Swaps in a small helical binder against staphylococcal NusB

The surface covered by this 65-residue minibinder is a greasy aromatic strip edged with positive charge. It lies on NusB, a transcription antitermination protein from Staphylococcaceae, and is built from several helices and two loops. The binder lays its first and third helices across it. All the structures here are models, and every effect on binding is a prediction drawn from them, not a measurement.

Target, NusB: MKRHEQRKKAFQLLFQTDKNVVELKEARFYEVYQTETFVKSVVDYYIHNQEKVNDEISRYLTGYTIERISKVERNILRLAVSELQSHGAPVKVVIDEAIKLAKNYGDKDSHRFVNGVLKNFAVQNEG
Starting binder: SDTPEDIIARGVKALLYKLRREGLSKEEAFAEARRIMREKLKGSPEALEILEFVINFFLVSGVIQ

The two are predicted to dock like this:
Amino acid sequence: MKRHEQRKKAFQLLFQTDKNVVELKEARFYEVYQTETFVKSVVDYYIHNQEKVNDEISRYLTGYTIERISKVERNILRLAVSELQSHGAPVKVVIDEAIKLAKNYGDKDSHRFVNGVLKNFAVQNEG
Amino acid sequence: SDTPEDIIARGVKALLYKLRREGLSKEEAFAEARRIMREKLKGSPEALEILEFVINFFLVSGVIQ
Repeated sequence: MKRHEQRKKAFQLLFQTDKNVVELKEARFYEVYQTETFVKSVVDYYIHNQEKVNDEISRYLTGYTIERISKVERNILRLAVSELQSHGAPVKVVIDEAIKLAKNYGDKDSHRFVNGVLKNFAVQNEG
Repeated sequence: SDTPEDIIARGVKALLYKLRREGLSKEEAFAEARRIMREKLKGSPEALEILEFVINFFLVSGVIQ
């Protein structure tokens, strides 16, 4: 399975399990979580670091809480930040993939929104 | 980067927006988009399964208003 597809499955798992609406082992594509090491490790990172990941995203949400942005947008951001923090992937690659997810699954402006949030993580990587 | 799922997702989304602009209610737009896409994808059980997932994704996500 290519890394682009692995990211998409990880997003879909986070989306389905958001607010515990669906249990992880009952989610569609759970077998991908079980078999693809990248998917398992990014999803597990988010599950074990939810407060940290959501707090970091929230630092760049002007006037919004993370619960008030769209379910699609917040779970794209959660995937992106979790990959950055668990795998040290190049920020540009993570941003480009997040934009693709937003273009497929978000509203017409979601890709601009996720880009605007995630570019702040590129600035932080100068440290 | 264009998997069958990516193509179906973008196609369904574009069709839903178009039907909403034409004045169909949300419920009507989803029913009509599903009907159109099922006809286009008949003959591929894999594509039809992807379609049902994508339709449900957009219903649950609230992206189409």

On the target, Phe11, Phe15, Val72 and Tyr105 form the greasy strip, with Gln12, Arg28 and Phe29 to one side. His4, Lys8, Lys9, Lys103 and Asn104 supply polar and mostly basic chemistry, and Gly106 to Lys108 form a loop at the edge. In the starting model, binder helix 3 filled the strip with Phe53, Phe57, Phe58, Val60 and Ser61, while Glu49 paired with target Arg28. Helix 1 brought Glu5 and Asp6 to the lysines, and Arg10 and Lys13 to the stretch around Asn104. Each mutant below is compared with the parent sequence, meaning the best design up to that point.

Mutant 1. The swap was glutamate 5 to glutamine, in binder helix 1. Glu5 lay against target Lys8, made salt bridges with Lys8 and Lys9, and hydrogen-bonded to Gln12. The change is predicted to be harmless, with no real difference in rank, and the parent sequence was kept. Gln5 lost the salt bridges and hydrogen-bonded to target Tyr105 instead. Probably a polar side chain can still be satisfied here without its charge.

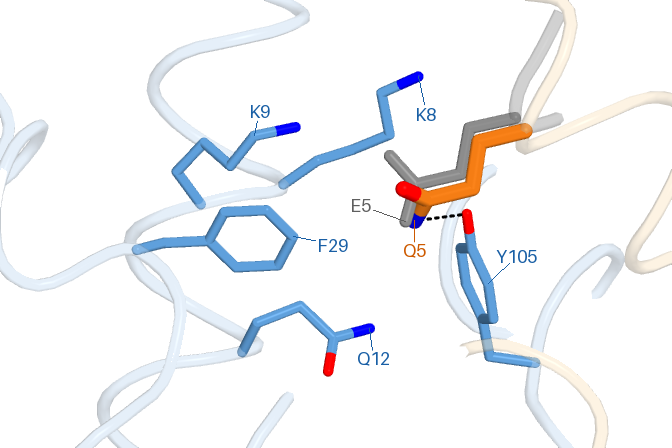
Close-up of glutamate 5 to glutamine, with the old side chain in gray, the new one in orange and target residues Lys8, Lys9, Gln12, Phe29 and Tyr105 in blue. Throughout, dashed lines are the polar contacts of just the one model drawn; the description keeps to bonds found in a majority of the models.

Mutant 2. Two swaps came together: aspartate 6 to alanine in helix 1 and phenylalanine 57 to methionine in helix 3. Asp6 hydrogen-bonded to target His4 and Asn104 and paired with Lys8; Phe57 sat among Phe11, Phe15, Val72 and Tyr105. A large predicted loss followed, and the parent sequence stayed. The model gave no reliable placement, so there are no new contacts to read. Alanine cannot replace aspartate's charge, nor methionine the aromatic ring, but the pair doesn't show which mattered more.

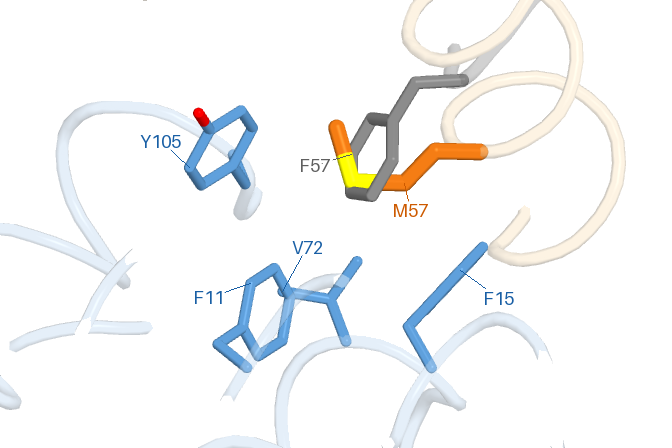
Close-up of phenylalanine 57 to methionine, with target residues Phe11, Phe15, Val72 and Tyr105.

Mutant 3. Phenylalanine 53 to histidine was joined by valine 60 to aspartate, both in helix 3. Phe53 rested on target Gln12, Arg28 and Phe29, and Val60 on Phe15. In the prediction the double swap came out level with the parent sequence, which was retained. His53 kept all three neighbors and added a hydrogen bond to Arg28, whereas Asp60 lost its contact with Phe15 and Glu49 its salt bridge with Arg28. Histidine is also a flat aromatic, which may be why it was tolerated.

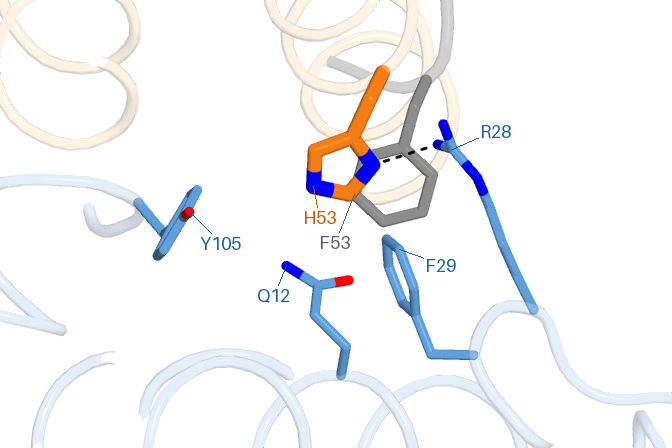
Close-up of phenylalanine 53 to histidine, with target residues Gln12, Arg28, Phe29 and Tyr105.

Mutant 4. Here proline 4 became leucine, at the start of helix 1, and leucine 59 became lysine, in helix 3. Neither old residue touched the target consistently. The pair is predicted to improve binding, a plain gain, and both swaps were carried forward into a new parent sequence. Neither new side chain reached the target either; the one recorded change was that binder Phe57 now also met Gln12. The contacts don't explain the gain, and the two swaps were never separated.

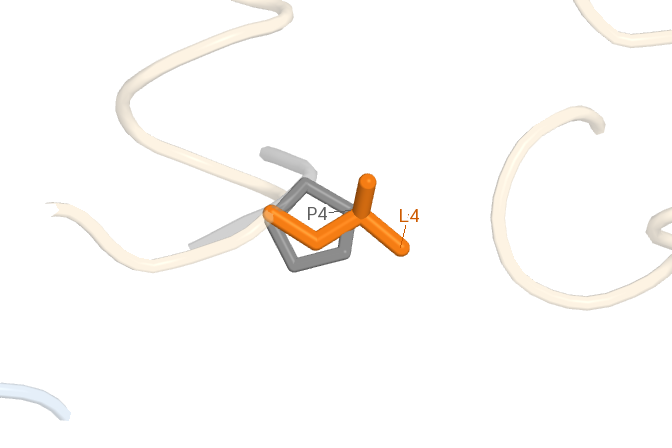
Close-up of proline 4 to leucine, where no target residue is close enough to be drawn.

Mutant 5. Tyrosine 17 to tryptophan, near the end of helix 1, was combined with phenylalanine 53 to arginine in helix 3. Tyr17 only grazed target Asp107 and Lys108, while Phe53 covered Gln12, Arg28 and Phe29. Together they are predicted to be very harmful, and neither was kept. No trustworthy pose emerged. Arginine would put a positive charge beside target Arg28, a likely problem, though the tryptophan may share the blame.

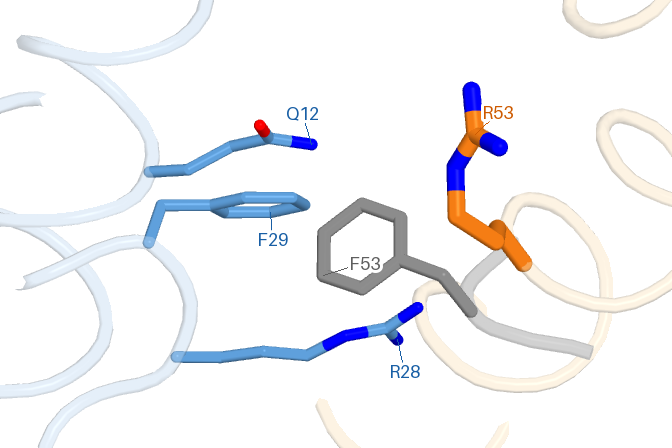
Close-up of phenylalanine 53 to arginine, with target residues Gln12, Arg28 and Phe29.

Mutant 6. Glutamate 5 to glutamine returned, this time with phenylalanine 53 to methionine. In the current parent sequence Glu5 held target Lys8 and Lys9 and hydrogen-bonded to Tyr105; Phe53 still lay over Gln12, Arg28 and Phe29. The prediction put this mutant far behind, so the parent sequence stood. Its interface could not be modelled with confidence. Since the glutamine alone had been harmless in the starting design, losing the ring at 53 is a reasonable suspect, but the backgrounds differ and the case is open.

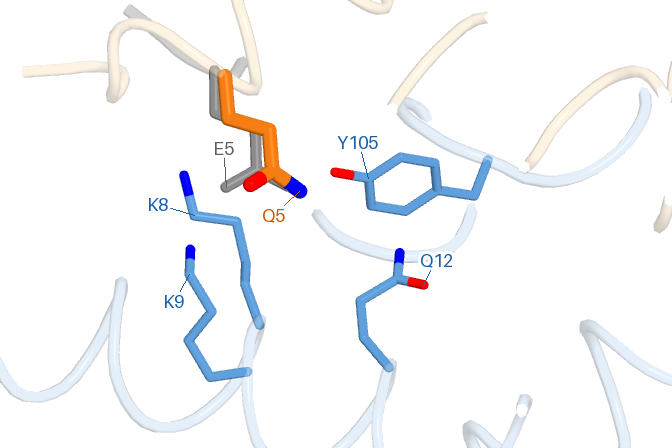
Close-up of glutamate 5 to glutamine, laid onto the earlier design's pose, with target residues Lys8, Lys9, Gln12 and Tyr105.

Mutant 7. Asparagine 56 to glutamate was a single swap in helix 3, at a residue that made no lasting contact with the target. It is predicted to diminish binding, a plain loss, and was dropped. Glu56 made no target contact either. Elsewhere, Glu5 gained a hydrogen bond to target Gln12 while Phe57 lost its contact with that residue. These small shifts don't account for the loss.

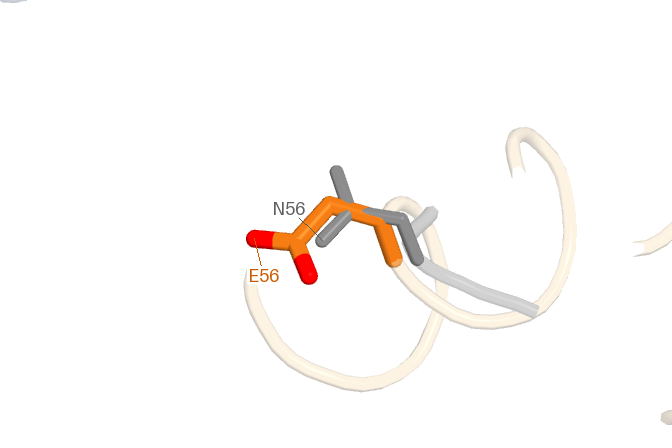
Close-up of asparagine 56 to glutamate, where no target residue is close enough to be drawn.

Mutant 8. Alanine 14 to glutamate placed a larger, charged side chain in helix 1, where the alanine had not touched the target. The mutant came out behind in the prediction, by a clear margin, and the parent sequence was kept. Glu14 also stayed clear of the target, and Phe57 again lost target Gln12. That one lost contact is thin evidence, and the cause remains unexplained.

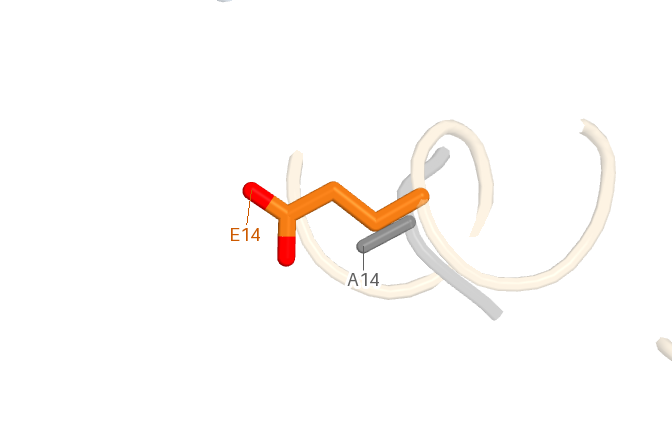
Close-up of alanine 14 to glutamate, where no target residue is close enough to be drawn.

Mutant 9. Phenylalanine 58 to tryptophan enlarged an aromatic residue in helix 3 that lay against target Tyr105. A plain predicted loss resulted, and the swap was not adopted. Trp58 still met Tyr105, but Thr3 lost its hydrogen bond to target Lys8, Glu5 lost its own to Tyr105, and binder Asp6 came near the like-charged target Glu5. The bulkier ring may have disturbed the polar contacts around it.

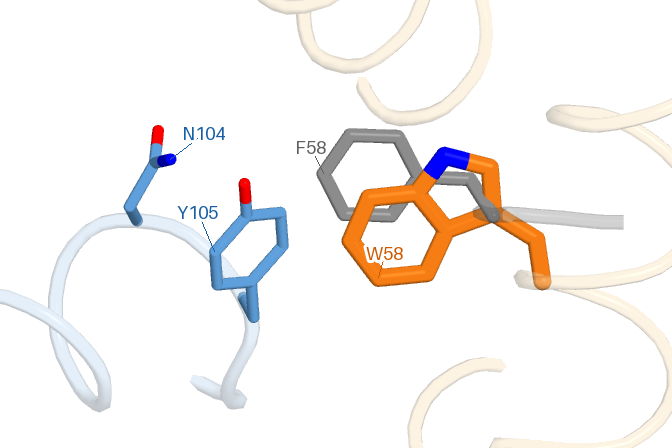
Close-up of phenylalanine 58 to tryptophan, with target residues Asn104 and Tyr105.

Mutant 10. At the same position, phenylalanine 58 to proline replaced the ring that lay against target Tyr105. This is predicted to impair binding severely, and the parent sequence held. The model offered no dependable interface. Proline generally disrupts a helix, and it also lacks the aromatic ring, so either could be at fault.

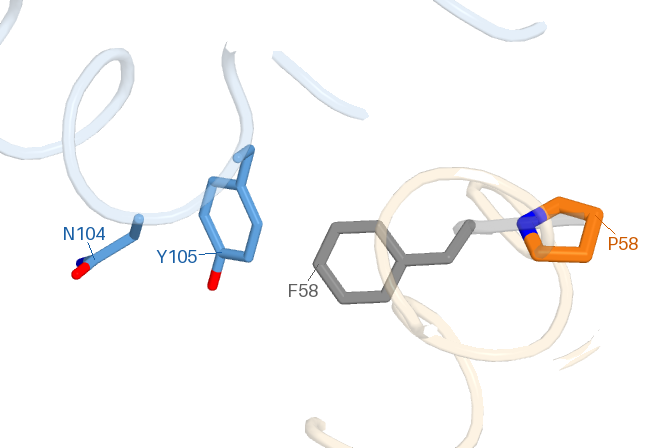
Close-up of phenylalanine 58 to proline, with target residues Asn104 and Tyr105.

Mutant 11. Phenylalanine 57 to tyrosine was paired with phenylalanine 58 to tryptophan. Phe57 was surrounded by target Phe11, Gln12, Phe15, Val72 and Tyr105, and Phe58 lay on Tyr105. The two together are predicted to be strongly harmful, and both were discarded. No firm pose was left to examine. Tryptophan 58 alone had cost less against this same parent sequence, so the tyrosine probably added to the damage, perhaps by bringing a polar hydroxyl into a greasy pocket.

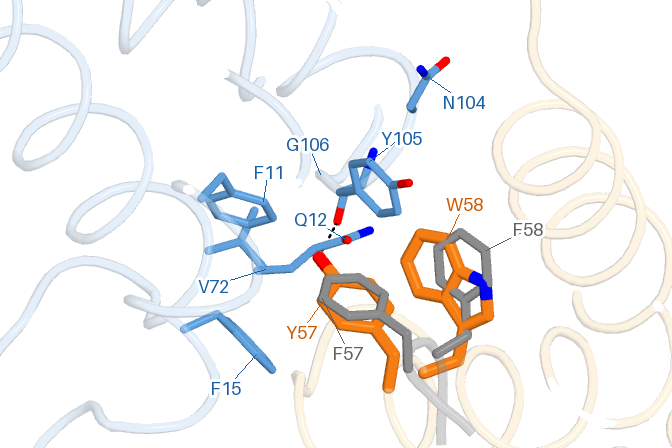
Close-up of phenylalanine 57 to tyrosine and phenylalanine 58 to tryptophan, with target residues Phe11, Gln12, Phe15, Val72, Asn104, Tyr105 and Gly106.

Mutant 12. Glutamate 5 to leucine exchanged a charged residue for a greasy one. Glu5 had paired with target Lys8 and Lys9 and hydrogen-bonded to Tyr105. A large predicted loss ruled it out. The interface was not confidently placed, so new contacts can't be described. Leucine can neither pair with lysine nor form a side-chain hydrogen bond, which likely explains why it fared worse than glutamine had in the starting design.

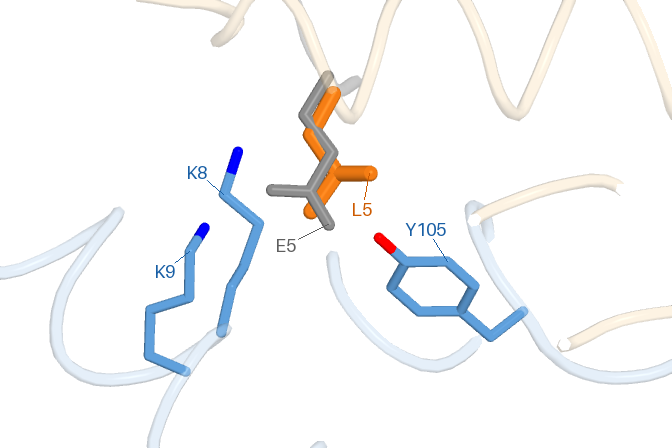
Close-up of glutamate 5 to leucine, laid onto the earlier design's pose, with target residues Lys8, Lys9 and Tyr105.

Mutant 13. Valine 60 to isoleucine, in helix 3, came with valine 63 to phenylalanine, in the loop after it. Val60 touched target Phe15, and Val63 touched Gly106 and Asp107. Binding is predicted to drop sharply, and the parent sequence was unchanged. The model settled on no reliable arrangement. Both new side chains are larger, so crowding is possible, but the swaps can't be told apart.

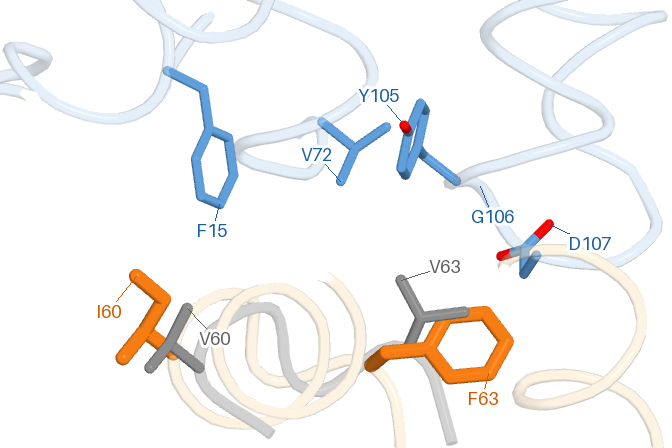
Close-up of valine 63 to phenylalanine and valine 60 to isoleucine, with target residues Phe15, Val72, Tyr105, Gly106 and Asp107.

Mutant 14. Lysine 26 to leucine fell in helix 2, away from the interface, where the lysine touched nothing on the target. The swap is predicted to be helpful, a plain gain, and leucine 26 joined the parent sequence. Leu26 made no target contact itself. Ala9 moved from target Tyr105 to Asn104, Arg10 reached Lys103, and Val60 lost Phe15. Such mixed changes don't explain the improvement.

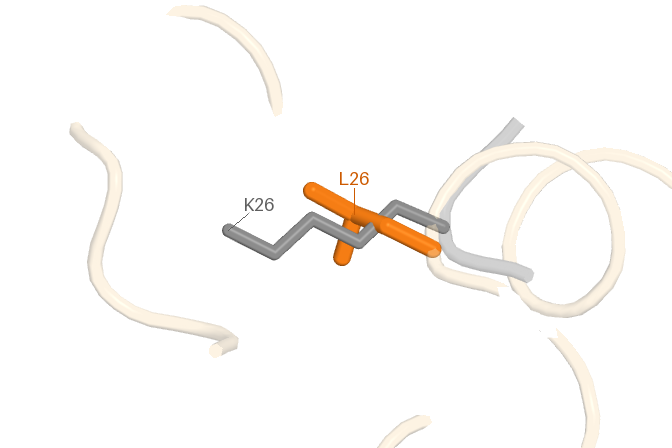
Close-up of lysine 26 to leucine, where no target residue is close enough to be drawn.

Mutant 15. Asparagine 56 to glutamate was made again, now in the leucine 26 background; the asparagine still had no steady target contact. Once more the prediction showed a plain loss, and the asparagine stayed. Glu56 gained no contact of its own, although Ala9 met target Tyr105 again and Val60 met Phe15. The added contacts brought no predicted benefit, and the reason for the loss isn't visible at the interface.

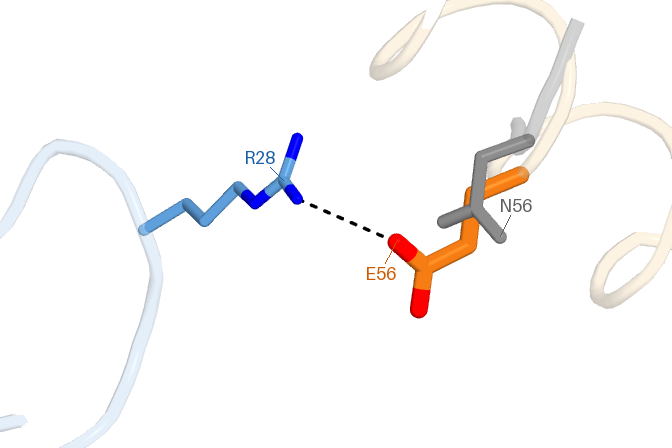
Close-up of asparagine 56 to glutamate, with target residue Arg28.

Mutant 16. Tyrosine 17 to alanine cut back a helix 1 side chain that lightly brushed target Gly106, Asp107 and Lys108. It is predicted to be very harmful, and the tyrosine was kept. Ala17 lost that touch and Arg10 lost Lys103, even as Ala9, Glu49 and Val60 gained contacts with Tyr105, Arg28 and Phe15. Losing a large aromatic side chain probably matters, but such light contacts don't fully explain so large a drop.

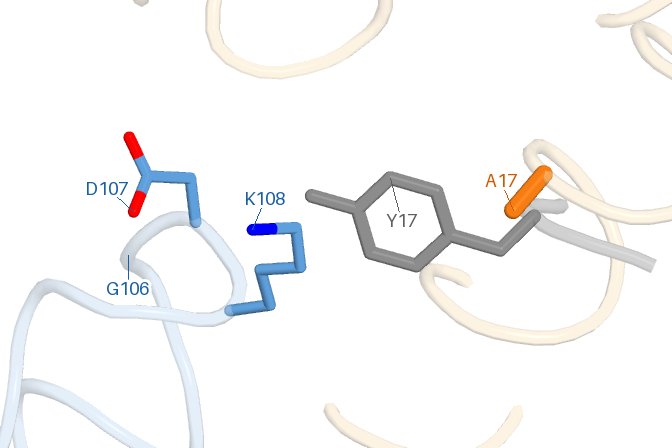
Close-up of tyrosine 17 to alanine, with target residues Gly106, Asp107 and Lys108.

Mutant 17. Threonine 3 to aspartate changed the loop just before helix 1. Thr3 had hydrogen-bonded to target Glu5 and Lys8. This swap came out ahead in the prediction, a plain gain, and aspartate 3 was carried forward. Asp3 made a salt bridge with Lys8, and binder Glu5 no longer sat close to the like-charged target Glu5. A negative charge facing a lysine is the likely benefit.

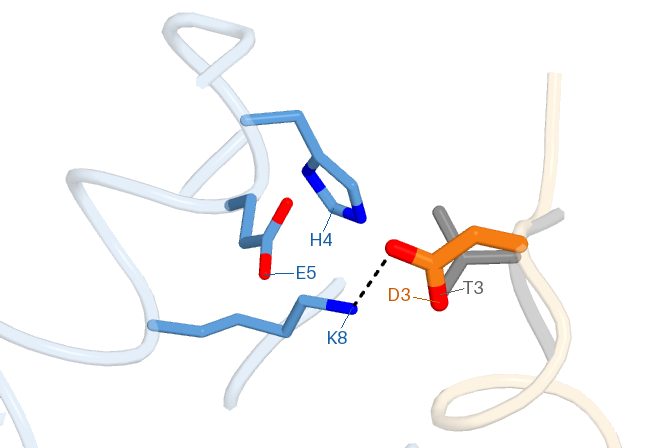
Close-up of threonine 3 to aspartate, with target residues His4, Glu5 and Lys8.

Mutant 18. Glutamate 5 to leucine was tried with arginine 10 to lysine, both in helix 1. Glu5 held target Lys8, Lys9 and Tyr105, and Arg10 lay on Lys103 and Asn104 with a hydrogen bond to Asn104. The double swap carries a large predicted loss, and neither change was kept. Leu5 turned to target Phe29, Lys10 hardly met Asn104, and Asp6 lost His4. The lost charge at 5 fits the earlier leucine result; the share due to lysine 10 is unknown.

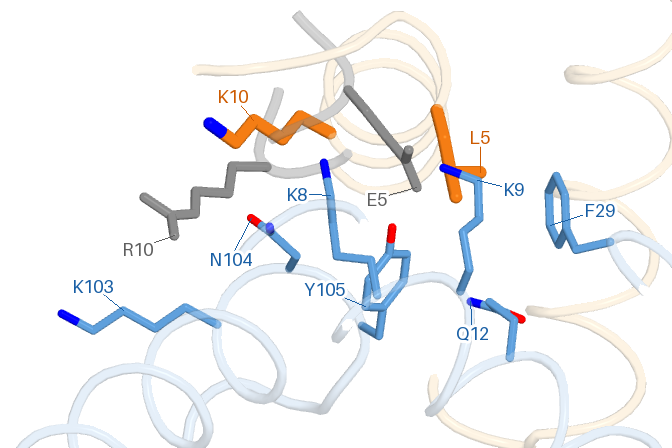
Close-up of glutamate 5 to leucine and arginine 10 to lysine, with target residues Lys8, Lys9, Gln12, Phe29, Lys103, Asn104 and Tyr105.

Mutant 19. Aspartate 6 to serine left a small polar group in helix 1 where Asp6 had hydrogen-bonded to target His4 and Asn104 and paired with Lys8. Binding is predicted to suffer greatly, so the aspartate remained. Ser6 hydrogen-bonded to Lys8 and Asn104 but had no salt bridge and no contact with His4. Its lack of charge is the likely weakness.

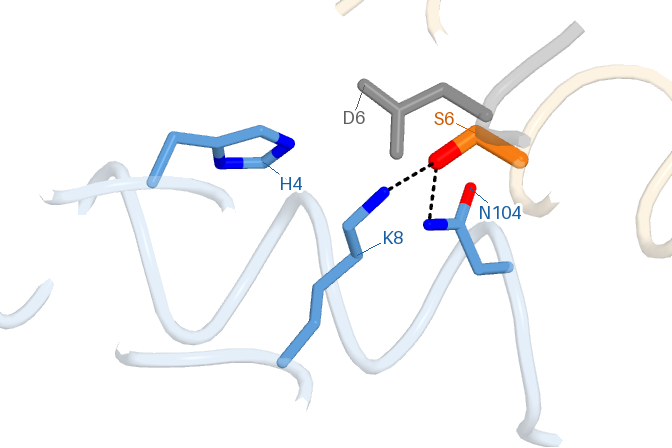
Close-up of aspartate 6 to serine, with target residues His4, Lys8 and Asn104.

The best design was therefore the parent sequence left after mutant 17, carrying aspartate 3, leucine 4, leucine 26 and lysine 59. It is predicted to be far better than the start, with a confidently modelled interface.

Final binder: SDDLEDIIARGVKALLYKLRREGLSLEEAFAEARRIMREKLKGSPEALEILEFVINFFKVSGVIQ

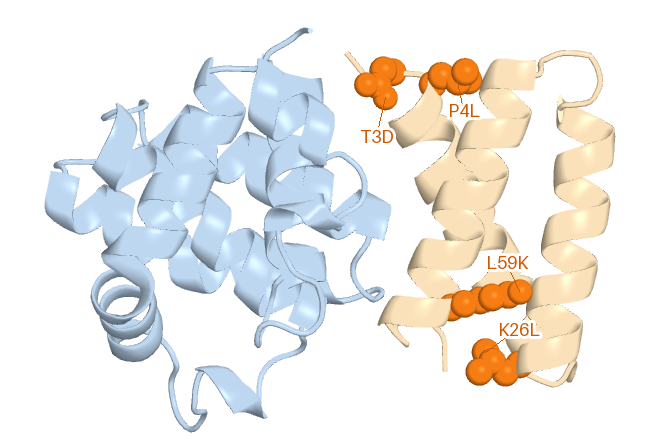
The whole final complex, with the target in pale blue, the binder in pale orange and the side chains that differ from the start as orange spheres.

What this target wants, as far as the predictions go, is acid at one end of the binder and aromatic rings along helix 3. Near target Lys8, they favor aspartate at 3 and 6. Position 5 favors a polar side chain: glutamate was kept, glutamine was harmless alone in the starting design, and leucine did badly both times. Against the greasy strip, phenylalanine is favored at 57 and 58; even tryptophan at 58 cost something. Position 53 seems to want a flat aromatic, since histidine was tolerated while arginine and methionine appeared only in failing pairs. Tyrosine 17 is worth keeping despite its light contact.

Arg10 and Lys13 serve the region around Asn104, but arginine 10 was changed only alongside another swap and lysine 13 never was, so their importance is untested. The same caution covers 60 and 63, where enlarging both valines together was unfavorable. Away from the target, the predictions favor leucine at 26 and disfavor glutamate at 14 and 56, for reasons the contacts don't show. The leucine 4 and lysine 59 pair is favored only as a pair. Above all, they advise against trading acid for grease beside the lysines, or giving up the rings that fill the strip.